The nanobody in this worked example covers a mixed surface on its target, an HTH arsR-type domain-containing protein from Bdellovibrionota. Part of that surface is helical, with aromatic, polar and charged side chains side by side. The rest is loop, including the tail end of the chain, where basic residues sit among nonpolar ones. Proteins of the ArsR family are typically small DNA-binding regulators of transcription.

The structures and binding effects described here are computed, not measured; they are plausible, but they remain predictions.

Target: MLDKLFGNKTLAMIFLNLFHYGEVYSGLIEKNTGKGSRAVLNQLSKMEEAGIFVSREVGRTRLYQFNRKSSFIKPLKEIINITYSNMSIKMKEEMFKERMRPRAKGKEVIK

Starting nanobody: EVQLVESGGGLVQAGGSLRLSCVASGINLLFHKVAWYRQPPGNERDWVATIRGGRIEYADSVKGRFTVSRDNAKNTLYLQMNSLEPEDTATYYCWDDQFEIWGQGTLVTVSS

Predicted structure:
Amino acid sequence: MLDKLFGNKTLAMIFLNLFHYGEVYSGLIEKNTGKGSRAVLNQLSKMEEAGIFVSREVGRTRLYQFNRKSSFIKPLKEIINITYSNMSIKMKEEMFKERMRPRAKGKEVIK
Amino acid sequence: EVQLVESGGGLVQAGGSLRLSCVASGINLLFHKVAWYRQPPGNERDWVATIRGGRIEYADSVKGRFTVSRDNAKNTLYLQMNSLEPEDTATYYCWDDQFEIWGQGTLVTVSS
Repeated sequence: MLDKLFGNKTLAMIFLNLFHYGEVYSGLIEKNTGKGSRAVLNQLSKMEEAGIFVSREVGRTRLYQFNRKSSFIKPLKEIINITYSNMSIKMKEEMFKERMRPRAKGKEVIK
Repeated sequence: EVQLVESGGGLVQAGGSLRLSCVASGINLLFHKVAWYRQPPGNERDWVATIRGGRIEYADSVKGRFTVSRDNAKNTLYLQMNSLEPEDTATYYCWDDQFEIWGQGTLVTVSS
């Protein structure tokens, strides 16, 4: 849905990763999605030019995040969250290459 | 609409315990990166703990005394605070990292 709505699979994956992590760099997107560097950088650049993303340099890395000052960001996050919430735990673990399930018995839940 | 609502604050004597709650709507706390922060009177907000999925991280100042848990059926995050000290006096906030939204806060006062 998200990829068809915005007409670009790479952009849809960037939105999901940025929503999940809060900040991204191109290498993280490439690792998590298998998309090529050029495709990823093109979409990051387009979104920065559109004022949807902002970036900053930290050492040799350019970090991107949603532009908090844009009035489009809240509605955009709500749209992204529809897709994000419908992803299963397994789908999230595969996309983001990280464990989402709780460990076995612990103090994570108090009833 | 995404909302976080904290409760459970109050006055407690040093050495005592309190449990704070954060009820979420519009997000599923299991999948979101959610945190407790606190703001001591006249100071900036300090990070306390973060939970996402089954991973929990604590600030060094609260390790061993504070425990975070989540009730997925109630979409509620808890902060169990034990061995409270006057330095734990603060307004405690729940934070969702992905929407970048705060709750209204709940005041904890620890008297000596």

Both chains are numbered sequentially from their first residue, so the nanobody numbers do not follow an antibody scheme.

In the starting model, three binder loops share the work. In CDR1, the backbone of Phe31 hydrogen-bonds to target Tyr84 while its ring rests on target Ile89 and Lys92, and His32 lies against target Phe19. In CDR2, Arg52 hydrogen-bonds to target His20, including its backbone. In CDR3, Gln98 bonds to the backbone of target Phe19 and to Tyr84, Phe99 sits among target Phe19, Lys77, Glu78 and Asn81, and Glu100 forms salt bridges with target Arg68 and Lys77. Each round changes one or two residues of the working design, the best found so far.

## Round 1: Phe31 to Leu, Gly53 to Asn

The first round pairs a CDR1 swap, Phe31 to Leu, with a CDR2 swap, Gly53 to Asn. Together they are expected to reduce affinity, so the starting design stays in place. Phe31 begins with its contacts to target Tyr84, Ile89 and Lys92, while Gly53 only grazes target Met100. The model cannot place either new side chain reliably. Losing an aromatic ring at 31 may matter, but the pair leaves the blame unassigned.

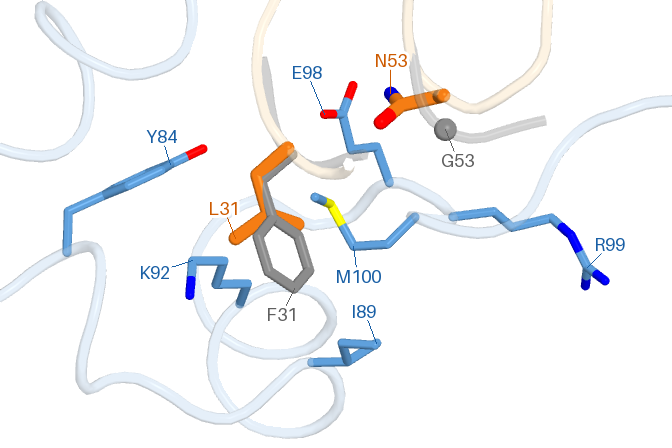
Close-up of Phe31 to Leu and Gly53 to Asn near target Tyr84, Ile89, Lys92 and Met100, with old side chains gray, new ones orange and target residues blue. Only one of the repeated predictions is pictured each time, with dashes for its possible hydrogen bonds; the description keeps to bonds found in a majority of the models.

## Round 2: Leu30 to Gln, Ile51 to Val

Here Leu30 in CDR1 becomes Gln and Ile51 in CDR2 becomes Val. Predicted affinity rises, and both swaps are carried forward. Direct changes are small: residue 30 keeps a light touch on target Ile89 but loses one on Pro102, and residue 51 gains a faint contact with target Ile110. The binder also settles into a shifted pose in which its Ile56 reaches target Ile110. That new nonpolar contact may contribute, though the two swaps cannot be separated.

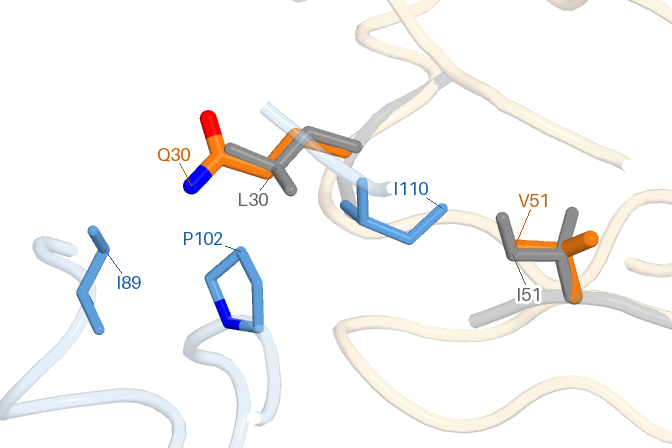
Close-up of Leu30 to Gln and Ile51 to Val, with target Ile89, Pro102 and Ile110.

## Round 3: Gly53 to Ile

This round tests Gly53 to Ile alone, in CDR2. The swap is expected to reduce affinity, and Gly53 stays. Glycine makes only slight contact with target Met100 and Ile110, whereas isoleucine lies against target Met100, Arg101 and Pro102. The contacts therefore grow while the prediction worsens, and they do not explain why.

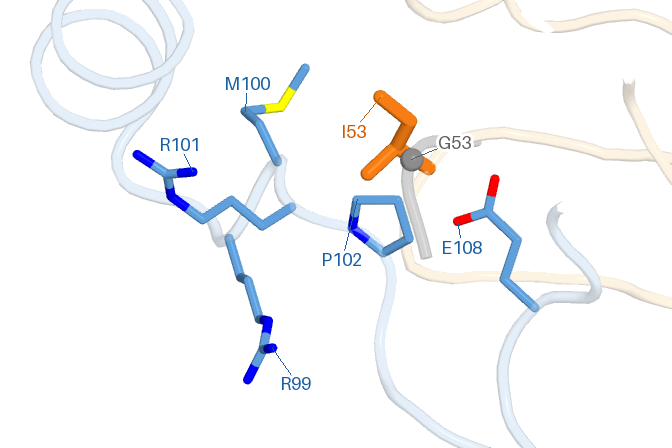
Close-up of Gly53 to Ile, with target Met100, Arg101, Pro102 and Glu108 among the residues drawn.

## Round 4: Glu100 to Ile

In CDR3, Glu100 is replaced by Ile. Predicted affinity falls sharply, and the working design keeps its glutamate. Glu100 touches target Arg68 and forms salt bridges with both Arg68 and Lys77. Isoleucine still touches Arg68, but it has no charge to offer. Loss of the two charge pairs is the likely reason.

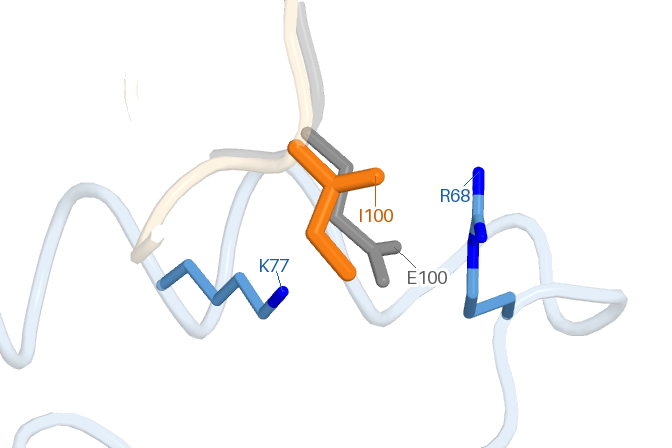
Close-up of Glu100 to Ile, with target Arg68 and Lys77.

## Round 5: Gly54 to Arg, Gln98 to Phe

Two loops change at once: Gly54 to Arg in CDR2 and Gln98 to Phe in CDR3. The pair is expected to reduce affinity by a large margin, and neither swap is kept. Gly54 has only faint contacts around the target's tail, several with basic residues. Gln98 does more, resting on target Phe19, bonding through its backbone to Lys77 and hydrogen-bonding to Tyr84. Neither replacement is placed with confidence. Phenylalanine cannot supply a side-chain hydrogen bond, which may be part of the cost, but arginine could also contribute.

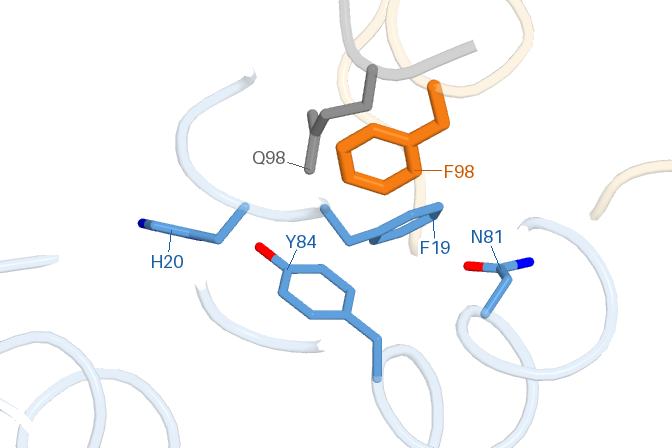
Close-up of Gln98 to Phe, with target Phe19, His20, Asn81 and Tyr84.

## Round 6: Phe31 to Trp, Glu100 to Asp

This round combines Phe31 to Trp with Glu100 to Asp. Predicted affinity drops steeply, and the working design is unchanged. Trp31 retains every listed contact of Phe31: the backbone bond to target Tyr84 and the packing against Tyr84, Ile89, Lys92 and Met100. Asp100 keeps its salt bridge with target Arg68 but loses the one with Lys77. Aspartate carries the same charge on a shorter side chain, so the lost pairing may account for some of the fall; the larger ring at 31 is not cleared.

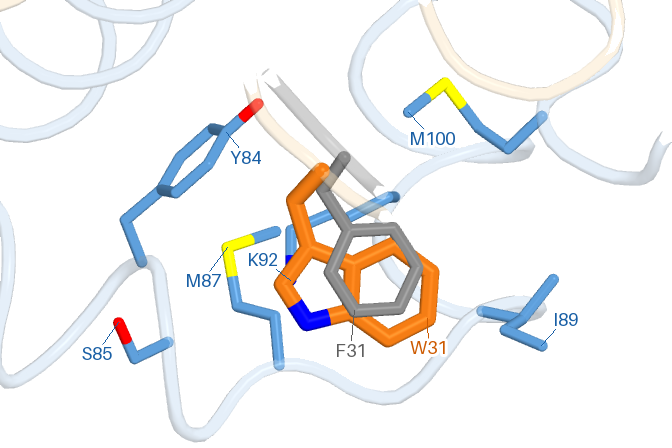
Close-up of Phe31 to Trp, with target Tyr84, Ile89, Lys92 and Met100 among the residues drawn.

## Round 7: Gly54 to Asp, Gln98 to Phe

Gln98 to Phe returns, this time beside Gly54 to Asp. A large loss of affinity is again expected, and both original residues remain. As before, the model gives no dependable position for either new side chain, while the working design has Gln98 bonded to target Lys77 and Tyr84. Residue 54 has now carried opposite charges in two poor pairs. That makes the shared swap at 98 a reasonable suspect, but neither round tests it alone.

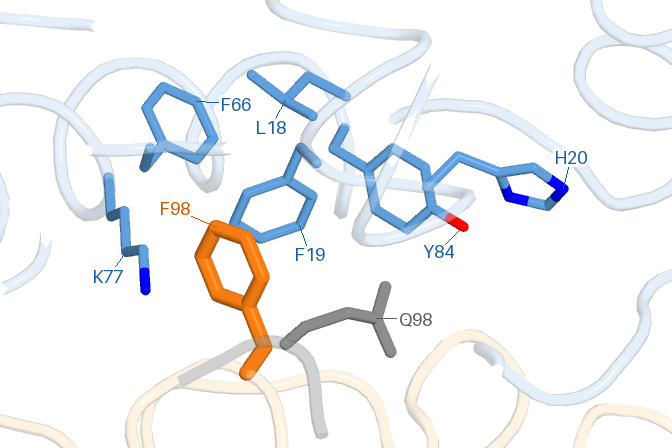
Close-up of Gln98 to Phe, with target Phe19, His20, Lys77 and Tyr84 among the residues drawn.

## Round 8: Arg52 to Asn

A single CDR2 swap replaces Arg52 with Asn. Predicted affinity falls by a wide margin, so arginine stays. Arg52 hydrogen-bonds to target His20 and its backbone, packs against the same residue, and forms a salt bridge with target Glu98. Asn52 has no lasting contact with the target. The pose also moves, and binder Ile56 leaves target Ile110. Asparagine is shorter and uncharged, which probably explains much of the loss.

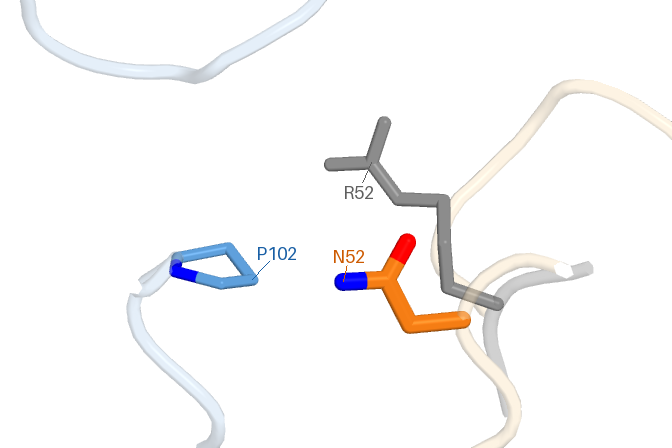
Close-up of Arg52 to Asn, with the old binder laid onto the new pose and target Pro102 drawn.

## Round 9: Phe99 to Glu

Phe99, in CDR3, becomes Glu. The swap is expected to reduce affinity severely and is not adopted. Phe99 packs among target Phe19, Lys77, Glu78 and Asn81; the glutamate has no trustworthy placement. Its negative charge suits neither the ring of Phe19 nor the like charge of Glu78, a likely handicap even with Lys77 nearby.

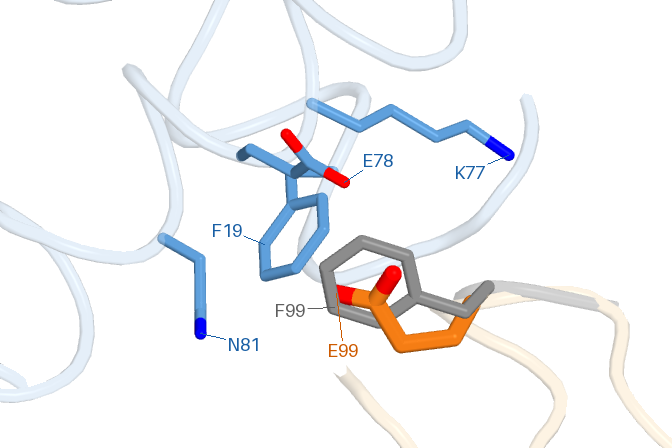
Close-up of Phe99 to Glu, with the variant laid onto the earlier design's pose beside target Phe19, Lys77, Glu78 and Asn81.

## Round 10: Phe31 to Leu, Tyr58 to Met

Leucine is tried again at 31, now with Tyr58 to Met in CDR2. Predicted affinity falls, and the working design holds. Leu31 keeps the backbone bond to target Tyr84 and touches Tyr84, Lys92 and Met100, but it loses Ile89. Residue 58 has no steady target contact before or after. Binder Ile56 also comes away from target Ile110. The smaller, non-aromatic side chain at 31 may cover less surface, although the swap at 58 prevents a firm assignment.

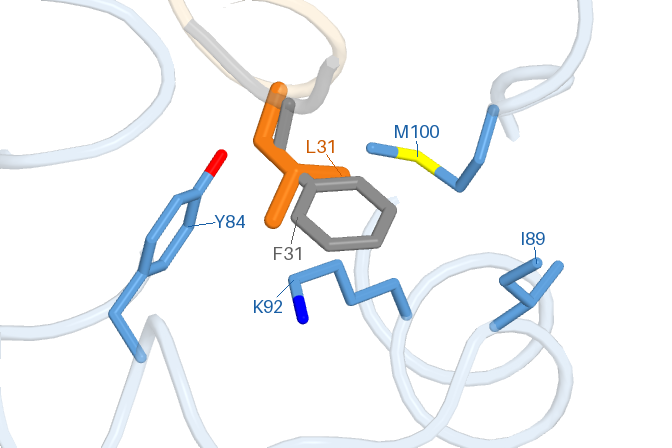
Close-up of Phe31 to Leu, with target Tyr84, Ile89, Lys92 and Met100.

## Round 11: Phe99 to Tyr

Phe99 is now exchanged for Tyr, its close aromatic relative. Even so, a large drop in affinity is predicted, and phenylalanine remains. The ring that sits against target Phe19, Lys77, Glu78 and Asn81 is replaced by one the model cannot position securely. Tyrosine adds a polar hydroxyl group, which may be poorly tolerated here.

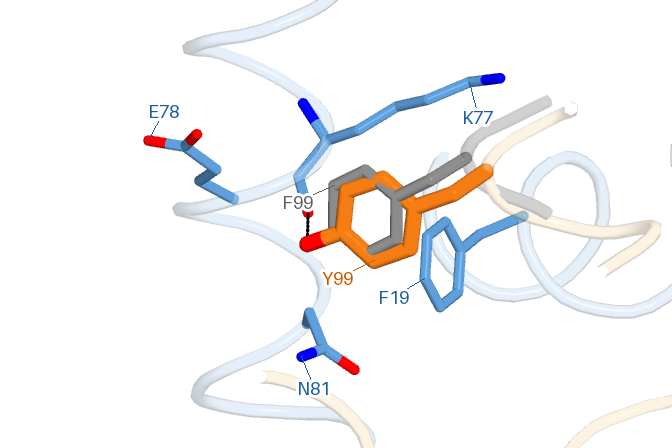
Close-up of Phe99 to Tyr, with target Phe19, Lys77, Glu78 and Asn81.

## Round 12: Gly53 to Val, Asp97 to Tyr

Gly53 to Val in CDR2 joins Asp97 to Tyr in CDR3. Predicted affinity is essentially unchanged, and neither swap is carried forward. Val53 gains packing against target Met100, Arg101 and Pro102, while residue 97 has no steady contact in either form. Meanwhile, binder Ile56 loses target Ile110. The gain and the loss may offset each other.

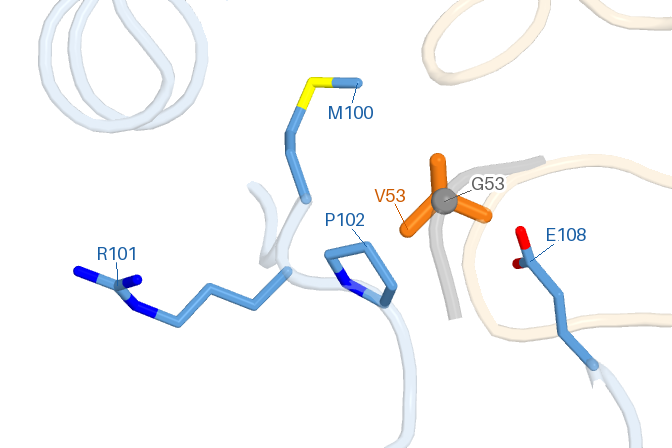
Close-up of Gly53 to Val, with target Met100, Arg101, Pro102 and Glu108.

## Round 13: Gly26 to Phe

Gly26, in CDR1, gives way to Phe. The expected affinity is about level with that of the working design, which keeps its glycine. The residue's contact is a backbone hydrogen bond to target Asn81, and it survives the swap. Elsewhere, binder Tyr58 and Thr67 gain contacts with target Lys111. Those additions bring no clear predicted benefit.

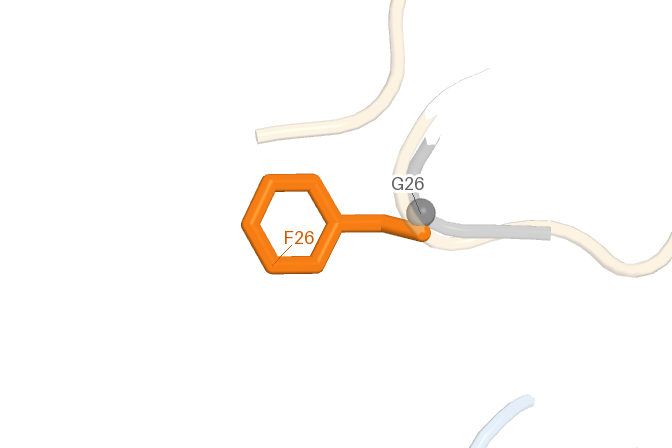
Close-up of Gly26 to Phe, with no target residue near enough to be drawn.

## Round 14: Phe99 to Met

Position 99 changes once more, from Phe to Met. This swap is expected to enhance affinity, and Met99 joins the working design. It packs against the same four target residues: Phe19, Lys77, Glu78 and Asn81. Further away, binder Val51 now packs against target Ile110, and Ile56 adds target Lys111. Methionine is nonpolar, as phenylalanine is, which fits its acceptance here; the extra tail contacts may help explain the gain.

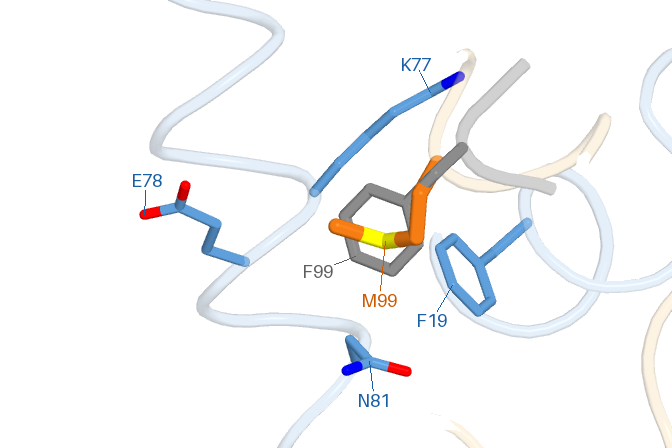
Close-up of Phe99 to Met, with target Phe19, Lys77, Glu78 and Asn81.

## Round 15: Phe31 to Tyr, Ile56 to Trp

Phe31 to Tyr is paired with Ile56 to Trp. Predicted affinity falls, leaving the working design as it was. Tyr31 preserves the backbone bond to target Tyr84 and the packing on Tyr84, Ile89 and Lys92, but loses Met100. Trp56 loses the contacts that Ile56 made with target Ile110 and Lys111. The pose shifts too, costing Gln30 its bond to the backbone of target Met100 and separating Val51 and Arg70 from Ile110. The bulk of tryptophan may disturb this region, but the pair cannot settle it.

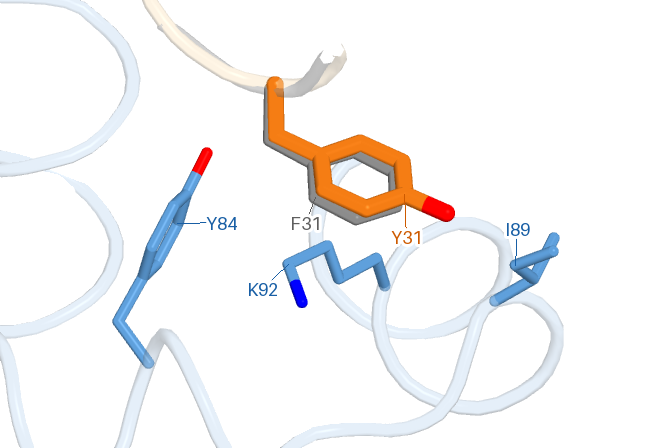
Close-up of Phe31 to Tyr, with the old binder laid onto the new pose near target Tyr84, Ile89 and Lys92.

## Round 16: Gly26 to Val

Gly26 is tested again, now as Val. The swap is expected to reduce affinity, and glycine is retained. The backbone hydrogen bond to target Asn81 disappears, leaving light contacts with Asn81 and Ser85, and binder Arg70 no longer packs on target Ile110. Loss of the hydrogen bond is a plausible cause, since the phenylalanine variant kept it and held level.

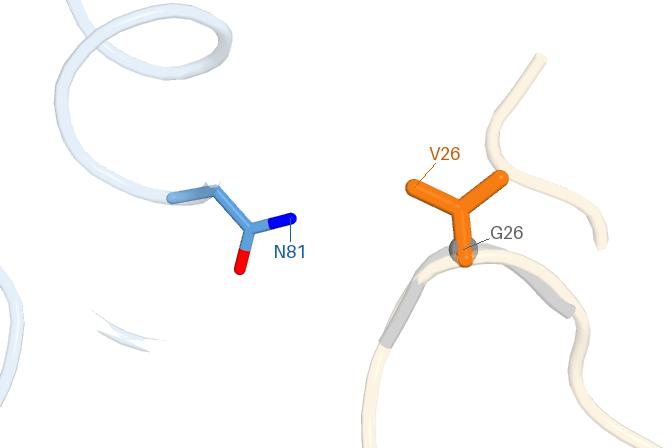
Close-up of Gly26 to Val, with target Asn81.

## Round 17: Gly54 to Ala

Gly54 becomes Ala, with nothing else altered. Predicted affinity barely moves, and the working design keeps glycine. A faint contact with target Ile110 is traded for an equally faint one with Glu108. Gln30 loses its bond to the backbone of target Met100, and Ile56 loses Lys111, yet the prediction hardly responds. The contacts alone do not show why.

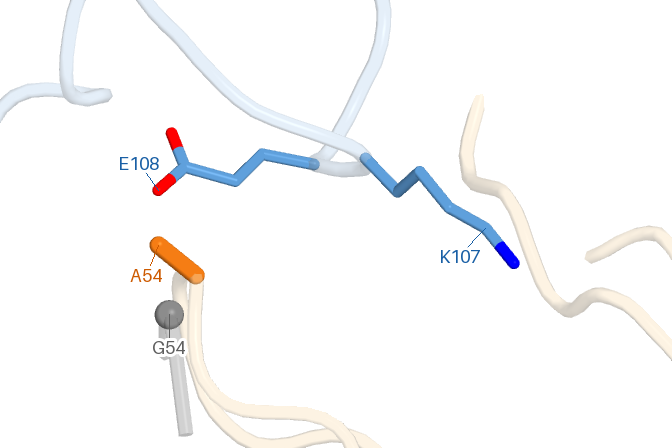
Close-up of Gly54 to Ala, with target Lys107 and Glu108.

## Round 18: Tyr58 to Leu, Met99 to Phe

This round joins Tyr58 to Leu with a return from Met99 to Phe. Predicted affinity falls, and both swaps are left out. Phe99 recovers the same four neighbors, while residue 58 gives up only a slight touch on target Ile110. Arg52 gains a salt bridge with target Glu98, and Gln98 gains a bond to Tyr84. Against that, Gln30 loses the backbone of Met100, Val51 loses Ile110 and Ile56 loses Lys111. The result agrees with the earlier preference for methionine, though residue 58 may contribute.

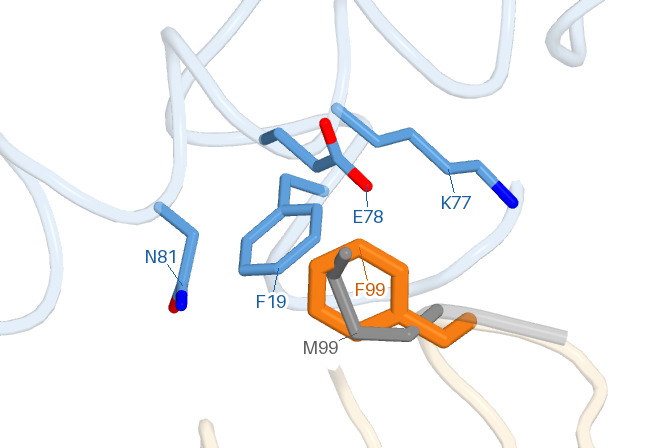
Close-up of Met99 to Phe, with target Phe19, Lys77, Glu78 and Asn81.

## Round 19: Asp97 to Pro, Met99 to Phe

Asp97 to Pro accompanies Met99 to Phe in CDR3. A large loss of affinity is predicted, and the working design stands. Asp97 only brushes target Lys77, while Met99 packs against its four neighbors; neither replacement is modelled with confidence. Proline is rigid and may disturb the loop, but this pair does not isolate its effect.

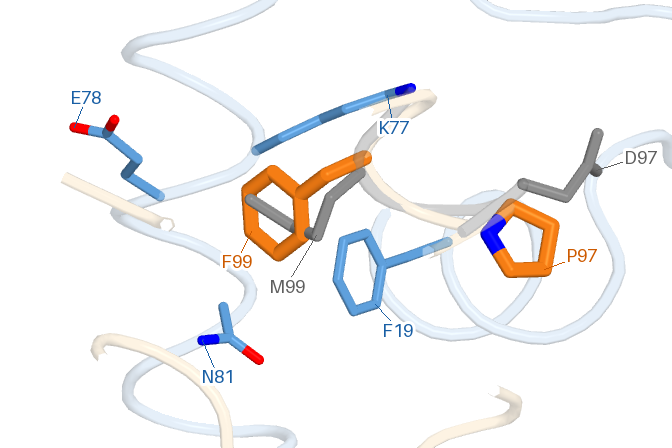
Close-up of Met99 to Phe and Asp97 to Pro, with target Phe19, Lys77, Glu78 and Asn81.

## The final design

The best design carries three swaps from the start: Leu30 to Gln, Ile51 to Val and Phe99 to Met. Its predicted affinity is far higher than that of the starting nanobody.

Final nanobody: EVQLVESGGGLVQAGGSLRLSCVASGINLQFHKVAWYRQPPGNERDWVATVRGGRIEYADSVKGRFTVSRDNAKNTLYLQMNSLEPEDTATYYCWDDQMEIWGQGTLVTVSS

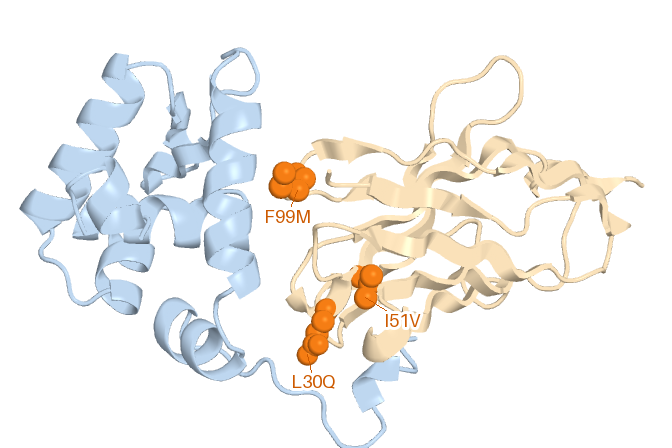
The whole final complex, with the target pale blue, the binder pale orange and the side chains that differ from the start shown as orange spheres.

## What this target wants from a binder

The predictions favor a nonpolar side chain at binder position 99, against target Phe19, Lys77, Glu78 and Asn81. Methionine does better than phenylalanine, while tyrosine and glutamate fare badly. Next door, position 100 wants a negative charge for target Arg68 and Lys77. Isoleucine fails there alone; aspartate fails only in a pair, so glutamate is the safer choice.

Position 52 favors a long, positively charged side chain that can hydrogen-bond to target His20, and arginine fills that role. Position 98 appears to want a polar side chain such as glutamine, though phenylalanine was tried there only alongside changes at 54. Phenylalanine also looks best at 31, where leucine, tryptophan and tyrosine all appear in losing pairs, none tested alone.

At position 26, preserving the backbone bond to target Asn81 seems to matter more than side-chain size. Near the target's tail, modest nonpolar residues at 51 and 56 suit Ile110, with some doubt because their swaps came in pairs. Extra bulk at 53 earns no predicted gain, and alanine at 54 is merely neutral.

The changes to avoid are those that remove the charges at 52 or 100, or put polar groups at 99. Proline at 97 is also a risk, though not an isolated one. More contact is not a reliable guide by itself: isoleucine at 53 touches more of the target and is still predicted to bind less well.